Fitting an antibody to a HypC family chaperone

How can one binder grip a surface that mixes exposed backbone, oily side chains and charges of both signs? This site presents strands and a loop rich in hydrogen-bonding groups, beside a helical surface where leucines and aromatic rings lie among lysines and glutamates. It belongs to a HypC/HybG/HupF family hydrogenase formation chaperone from Thermodesulfobacteriaceae.

Target sequence: MCLAYPYQILEITGPFTAKATVDGVSKEIYISLIGEPLRPGDWVLVHVDFAIQKIDEKTALETLKAYYEIFSKQYI

Starting antibody Fv: VH: QVQLVQSGAEVKKPGASVKVSCKAFGYTFTSEVIHWVRQAPGQGLEWVGWITPKNGNTNYAQKFQGRVTMTRDTSISTAYMELSRLRSDDTAVYYCARGGFNKPGLVIWGQGTMVTVSS VL: DIQMTQSPSSVSASVGDRVTIACRASESVYSTVNWYQQRPGKAPQLLIYATDILHSGVPSRFSGSGSGTDFTLTINSLQPEDFATYYCQQSLSLLWTFGGGTKLEIK

All structures and binding outcomes here are computed, and none comes from an assay. HC and LC mark the antibody's heavy and light chains, and residues without either label are the target's. Numbering is sequential along each chain. Each trial modifies the reference, the best design so far.

1. Q: Briefly, what do HC Val33 to Asn and HC Lys103 to His do to binding? A: They greatly improve it in the prediction, and this variant becomes the reference. In CDR-H1, valine rests against target Gly24. Asparagine keeps that contact, reaches Val25 and gains a hydrogen bond between its backbone and that of Gly24. HC His103, like the lysine, only grazes the target. The contacts point to the asparagine, although this trial cannot separate the two changes.

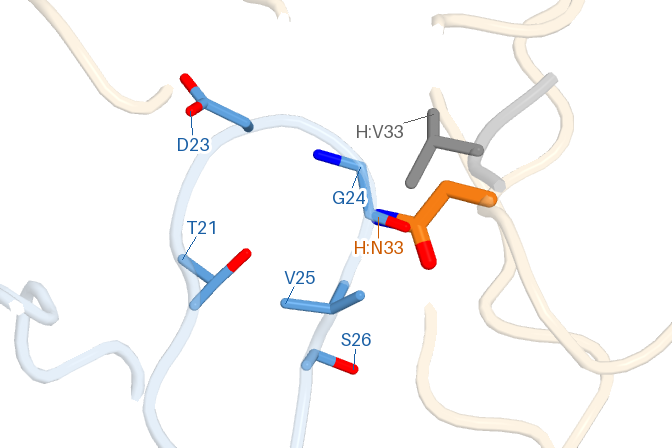
HC Val33 to Asn beside Gly24, Val25 and Ser26, with the old side chain gray, the new one orange and target residues blue. Each close-up shows one of several predicted models, with close polar atoms joined by dashes; the text counts only contacts that most of the models share.

2. Q: Suppose we change HC Trp50 to Thr, HC Asn57 to His and LC Leu92 to Ala. Is that an upgrade? A: No, a predicted downgrade, so the reference stays. The CDR-H2 tryptophan covers Leu10, Thr21 and Ser26, and the CDR-L3 leucine meets Leu61. Their smaller replacements give up that packing. Histidine spreads onto Lys27 and Glu28 but loses a hydrogen bond to Ser26, and its extra reach apparently cannot cover the losses.

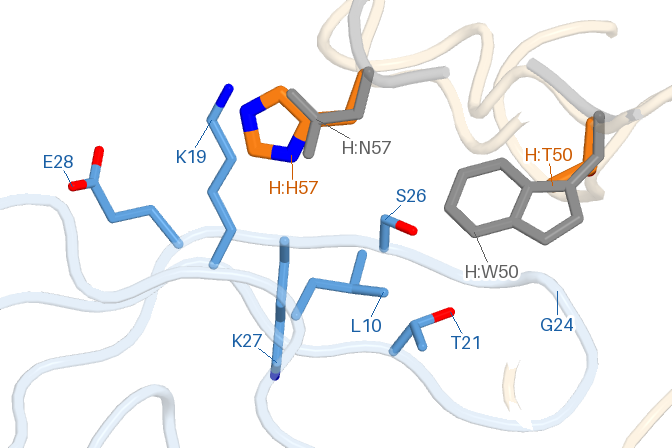
HC Asn57 to His and HC Trp50 to Thr near target Leu10, Lys19, Thr21 and Ser26.

3. Q: What binding outcome do you expect from HC Asn102 to Pro? A: Likely impaired relative to the reference, which stands. This CDR-H3 asparagine hydrogen-bonds to Tyr5 and lies against both Tyr5 and Phe71. Proline keeps Phe71 and bonds to Tyr5 through its backbone, but no longer packs against that tyrosine. Losing the amide's fit may outweigh the contacts gained elsewhere.

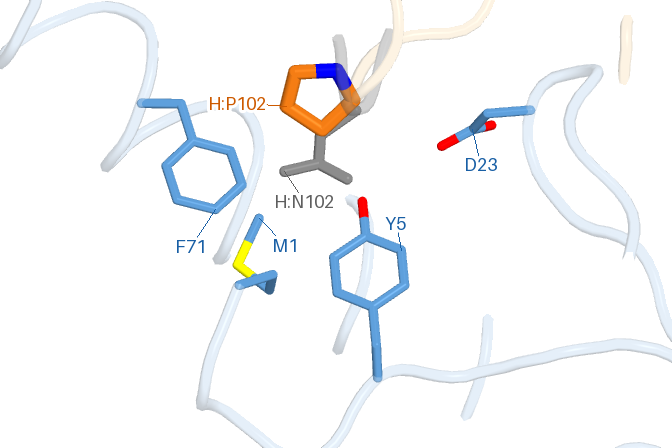
HC Asn102 to Pro with target Tyr5 and Phe71.

4. Q: What's the binding verdict on HC Asn33 to Gln, HC Asn55 to Tyr and HC Pro104 to Trp? A: Unfavorable, with far weaker predicted binding, and nothing carries forward. The original residues engage Gly24 and Val25, the Ser26 backbone, and Tyr68, respectively. All three replacements are larger, so crowding is plausible, but the variant cannot be placed reliably enough to tell.

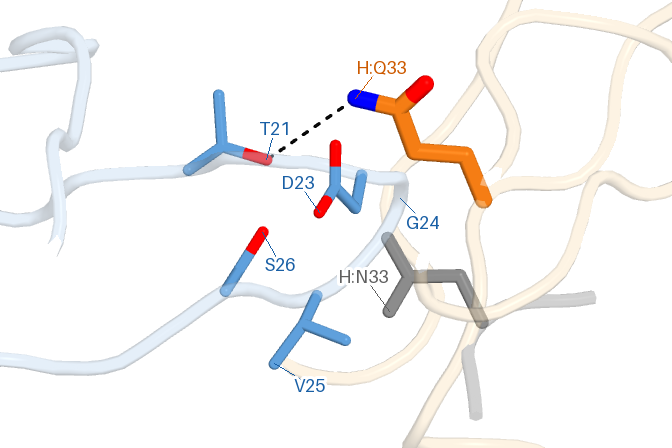
HC Asn33 to Gln near target Gly24, Val25 and Ser26.

5. Q: Would you keep or drop the variant with LC Thr32 to Gln and LC Tyr49 to Asn? A: Drop it; predicted binding suffers badly. Glutamine in CDR-L1 gains packing against Leu61 and a hydrogen bond to Tyr68, while framework position LC 49 only brushes the target in either model. However, LC Ala50 loses both its packing and its backbone hydrogen bond with Lys65. A new bond may be worth less than the neighboring contacts lost alongside it.

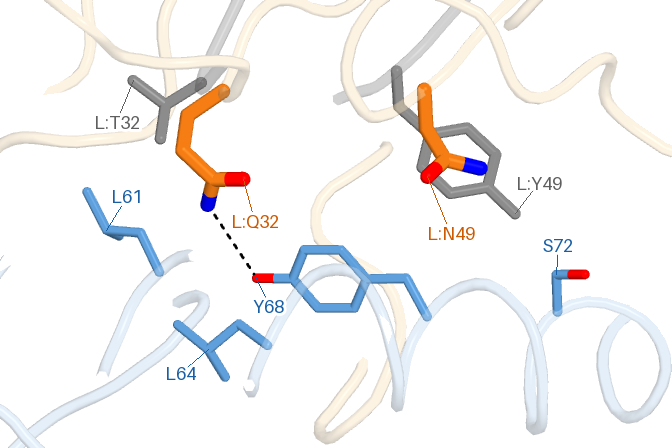
LC Thr32 to Gln and LC Tyr49 to Asn with target Leu61, Tyr68 and Ser72.

6. Q: Briefly, how do HC Thr52 to Asn and LC Ser31 to Leu affect binding? A: They are predicted to impair it greatly, so the reference holds. Asparagine adds a bond to the Ser26 backbone, and leucine settles against Lys65. Yet HC Asn55 and HC Asn57 lose their bonds to Ser26, and LC Ala50 loses its bond to Lys65. The newcomers seem to displace existing partners.

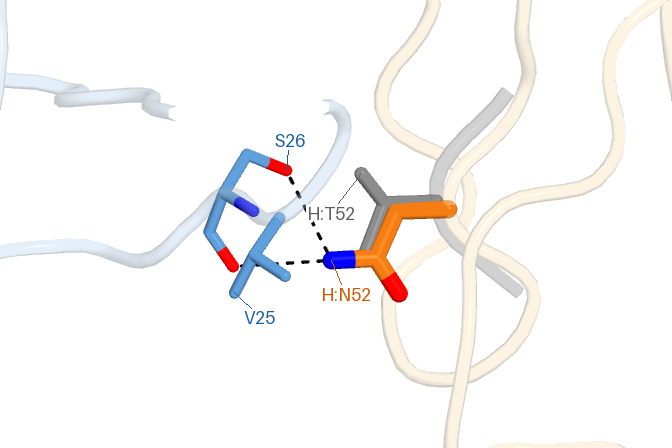
HC Thr52 to Asn beside target Val25 and Ser26.

7. Q: Suppose we combine HC Thr52 to Asn, LC Tyr30 to Asn and LC Tyr49 to Ala. Is that an upgrade? A: No, a large predicted downgrade, and it is set aside. In the reference, HC Thr52 bonds to Ser26 and LC Tyr30 lies across Glu57, Lys58 and Leu61. Removing that broad ring could be costly, but no dependable model of the complex emerges to confirm it.

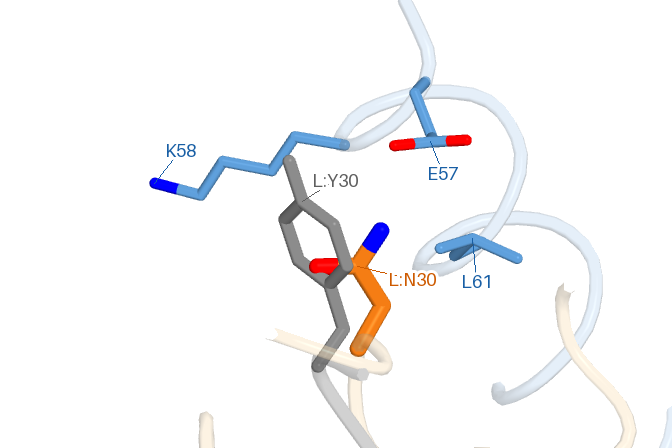
LC Tyr30 to Asn, overlaid near target Glu57, Lys58 and Leu61.

8. Q: How would you expect LC Leu92 to Arg to compare with the reference? A: Binding is likely improved, and this becomes the new reference. Leucine in CDR-L3 touches Leu61, whereas arginine lies against Glu57 and forms a salt bridge with it. A long, positive side chain suits this acidic spot on the helix, and apparently more than repays the lost hydrophobic contact.

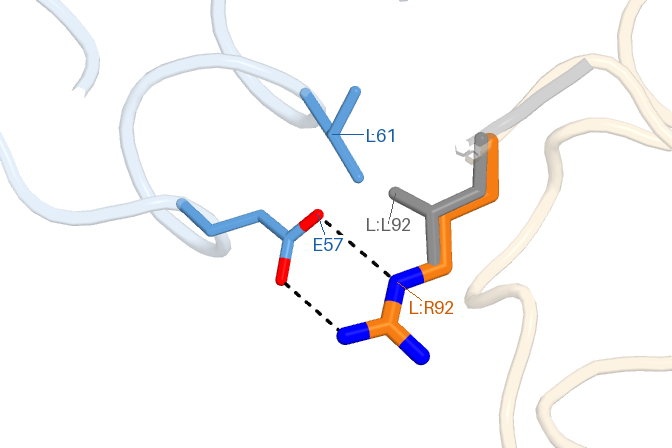
LC Leu92 to Arg with target Glu57 and Leu61.

9. Q: What's the verdict on HC Asn33 to Gln with LC Tyr30 to Arg? A: Unfavorable: computed binding is far weaker, and the reference remains. Glutamine lengthens a side chain fitted against Gly24 and Val25, while arginine replaces a ring with positive charge near Lys58. Either could hurt, but the variant's placement is too uncertain to assign a cause.

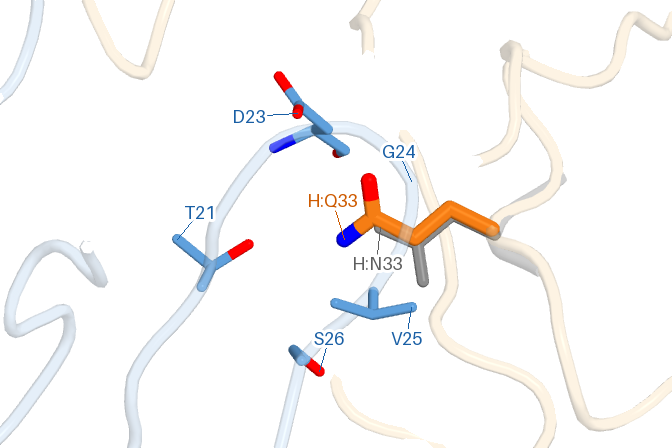
HC Asn33 to Gln, overlaid near target Gly24, Val25 and Ser26.

10. Q: Would you keep LC Tyr30 to Gly, LC Tyr49 to Asn and LC Arg92 to Lys? A: Drop them; modelled binding falls steeply. Lysine preserves the charge that pairs with Glu57, but the other changes remove rings that cover Leu61 and Tyr68 in the reference. Lost packing is a reasonable guess, with no trustworthy bound structure to check it against.

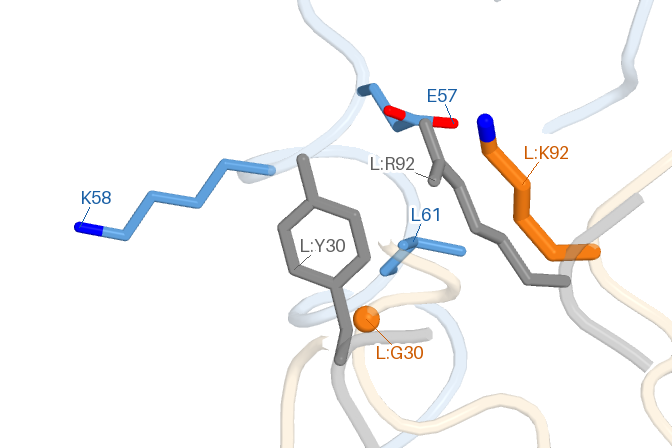
LC Arg92 to Lys and LC Tyr30 to Gly near target Glu57, Lys58 and Leu61.

11. Q: In brief, what do HC Asn55 to His, HC Pro104 to Leu and LC Asp52 to Glu do? A: They severely impair predicted binding, and none is kept. At stake are a hydrogen bond to the Ser26 backbone, packing against Tyr68 and a salt bridge with Lys65. The variant has no reliable binding geometry, so contacts cannot show which matters most.

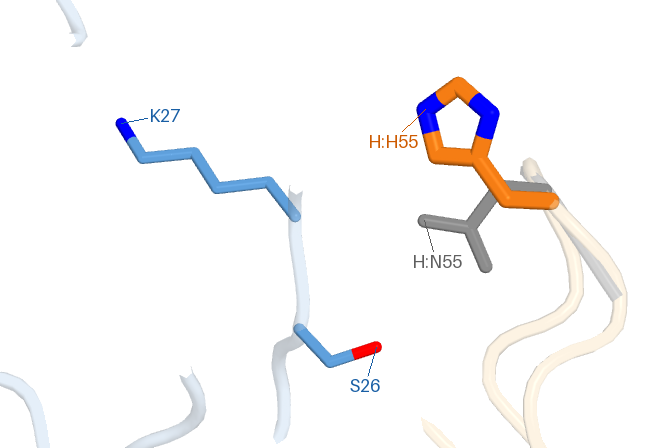
HC Asn55 to His, overlaid beside target Ser26 and Lys27.

12. Q: Suppose we change HC Glu32 to Arg, HC Asn55 to Phe and LC Thr32 to Met. Is that an upgrade? A: Yes, a predicted upgrade, and all three enter the reference. Arginine reaches Val25, and methionine spans Leu61 and Tyr68 where threonine meets only Leu61. Phenylalanine trades a hydrogen bond for packing against Lys19, Ser26 and Lys27; lysine's hydrocarbon stem can support a ring. Nearby contacts rearrange too: HC Asn33 replaces HC Thr52 in bonding to Ser26, and HC Asn57 bonds to Glu11. Broader packing may explain the joint gain.

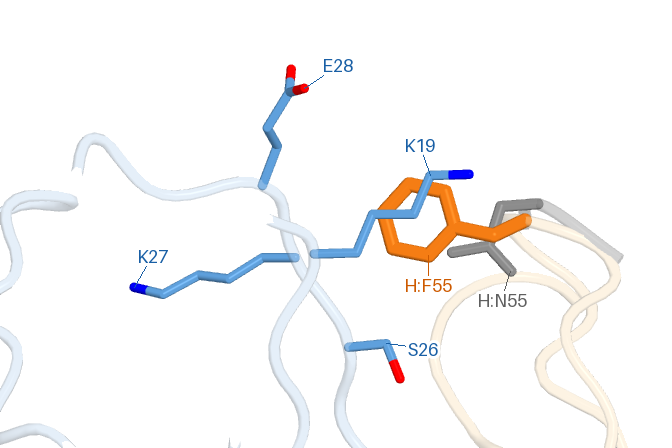
HC Asn55 to Phe, overlaid near target Lys19, Ser26 and Lys27.

13. Q: What outcome do you expect from HC Phe55 to Asn alone? A: Binding is likely impaired relative to the reference, so phenylalanine stays. The hydrogen bond to the Ser26 backbone returns, but the ring's packing disappears, as do the bonds from HC Asn33 to Ser26 and HC Asn57 to Glu11. This single reversal supports giving phenylalanine a share of the previous gain.

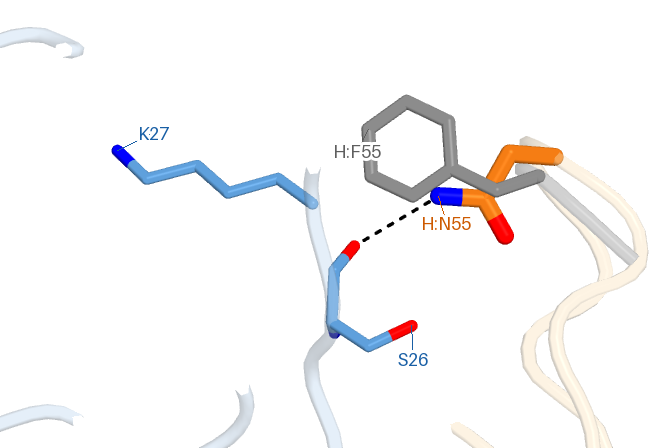
HC Phe55 to Asn, overlaid beside target Ser26 and Lys27.

14. Q: What's the verdict on HC Phe55 to Trp with LC Asp52 to Ser? A: Unfavorable, with weaker predicted binding, so the reference stands. Tryptophan retains phenylalanine's partners and adds Glu28. Serine in CDR-L2 gives up the Lys65 salt bridge, but also removes a negative charge near Glu69. Either the bulkier ring or the missing bridge might be responsible.

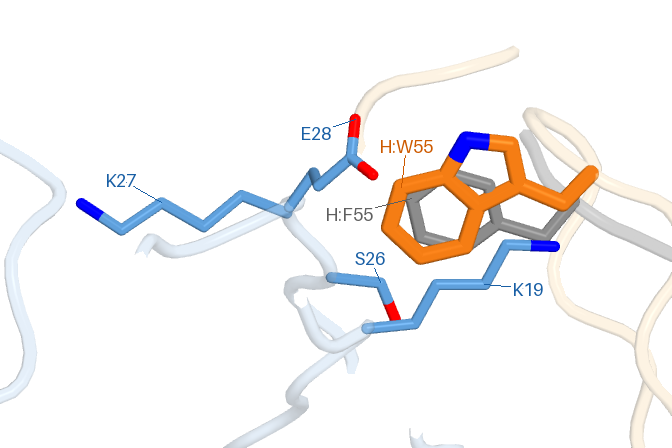
HC Phe55 to Trp with target Lys19, Ser26, Lys27 and Glu28.

15. Q: Would you keep HC Asn33 to Leu, HC Thr52 to Gln and LC Met32 to Tyr? A: Drop them; expected binding suffers greatly. Leucine preserves the backbone bond with Gly24 but loses the bond to Ser26, and LC Arg92 stops packing against Glu57. Meanwhile, glutamine bonds to Ser26 and tyrosine to the backbone of Leu61 and Lys65. These mixed shifts do not readily explain so large a loss.

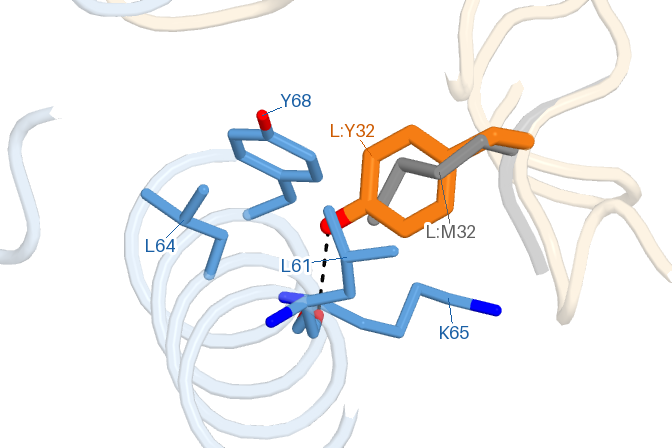
LC Met32 to Tyr among target Leu61, Leu64, Lys65 and Tyr68.

16. Q: Briefly, what does HC Phe101 to Arg do to binding? A: It has no real predicted effect, and the reference is unchanged. Neither side chain makes lasting contact with the target, which probably explains why this CDR-H3 position accepts such different chemistry.

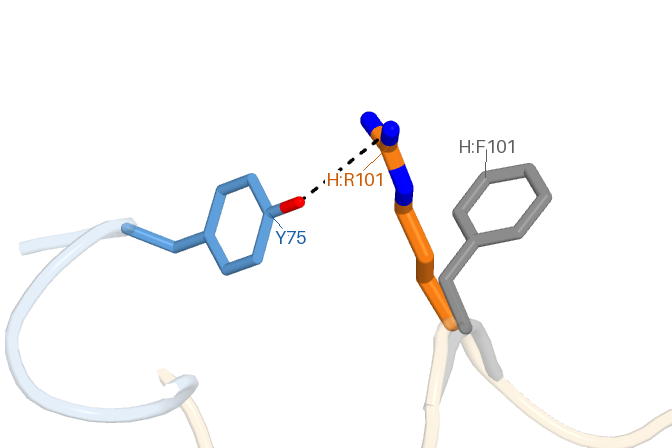
HC Phe101 to Arg, shown with target Tyr75.

17. Q: Suppose we change HC His103 to Lys. Is that an upgrade? A: No, the prediction is more of a wash, and histidine stays. It rests against Tyr68 in this reference, whereas lysine only skims Asp23 and Tyr68. That contact seems to be worth little, suggesting that HC Asn33 supplies most of the gain in trial 1.

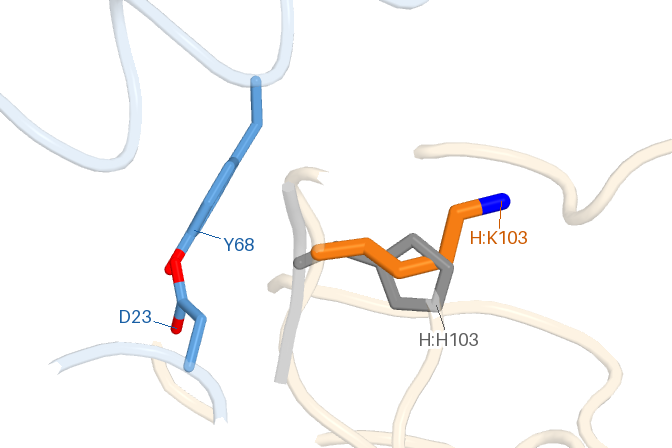
HC His103 to Lys near target Asp23 and Tyr68.

18. Q: What outcome do you expect from HC Thr52 to Asp with LC Asp52 to Ser? A: Binding is likely comparable to the reference, which is retained. The new aspartate hydrogen-bonds to Ser26, while HC Asn33 loses its bond there and HC Asn57 releases Glu11. Serine again forfeits the Lys65 salt bridge. Either that bridge matters little, perhaps because Glu69 repels its aspartate, or the two changes offset each other.

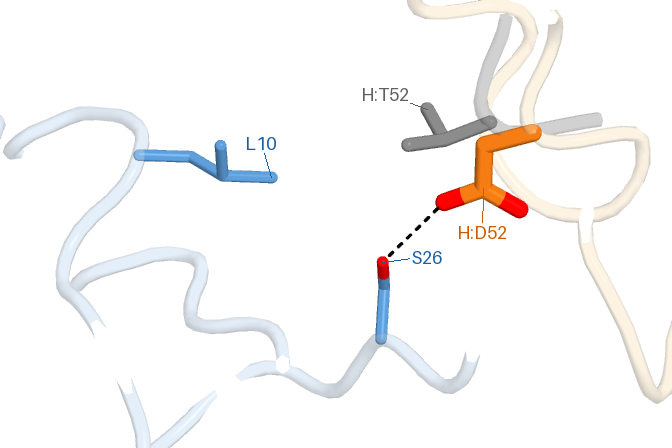
HC Thr52 to Asp with target Leu10 and Ser26.

The best design overall comes from trial 12, and its predicted binding is far better than the start's, with a confidently modelled interface. It carries HC Glu32 to Arg, HC Val33 to Asn, HC Asn55 to Phe, HC Lys103 to His, LC Thr32 to Met and LC Leu92 to Arg.

Final antibody Fv: VH: QVQLVQSGAEVKKPGASVKVSCKAFGYTFTSRNIHWVRQAPGQGLEWVGWITPKFGNTNYAQKFQGRVTMTRDTSISTAYMELSRLRSDDTAVYYCARGGFNHPGLVIWGQGTMVTVSS VL: DIQMTQSPSSVSASVGDRVTIACRASESVYSMVNWYQQRPGKAPQLLIYATDILHSGVPSRFSGSGSGTDFTLTINSLQPEDFATYYCQQSRSLLWTFGGGTKLEIK

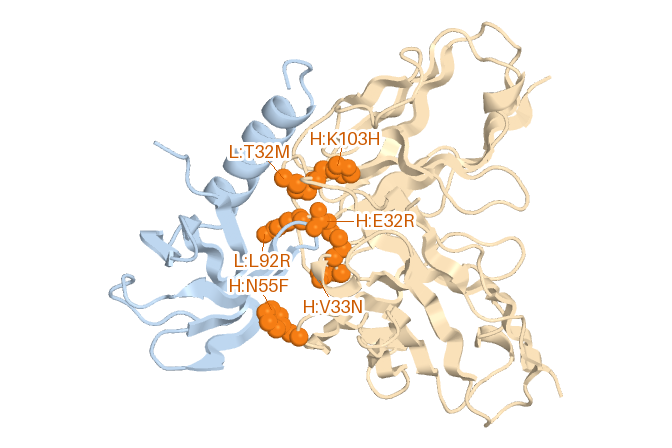
The whole final complex, with the target pale blue, the binder pale orange and side chains that differ from the start as orange spheres.

What does this target want? Along its loop and strands, the predictions favor a compact amide at HC 33, against Gly24 and Ser26, and phenylalanine at HC 55, across Lys19, Ser26 and Lys27. HC Trp50 covers Leu10, and asparagine is preferred to proline at HC 102, near Phe71.

On the helical surface, they favor arginine at LC 92 to pair with Glu57. Around it, the best design uses aromatic and nonpolar side chains: LC Tyr30 and LC Met32 cover Leu61, while LC Tyr49, LC Ala50, LC Ile53 and HC Pro104 gather around Tyr68. HC 101 and HC 103 appear more tolerant.

The predictions discourage stripping away the interface rings, replacing HC Asn33 or HC Pro104 with bulkier residues, and disturbing the backbone bond from LC Ala50 to Lys65, although these warnings all rest on combined changes. Above all, they favor new contacts that do not cost more among their neighbors than they add.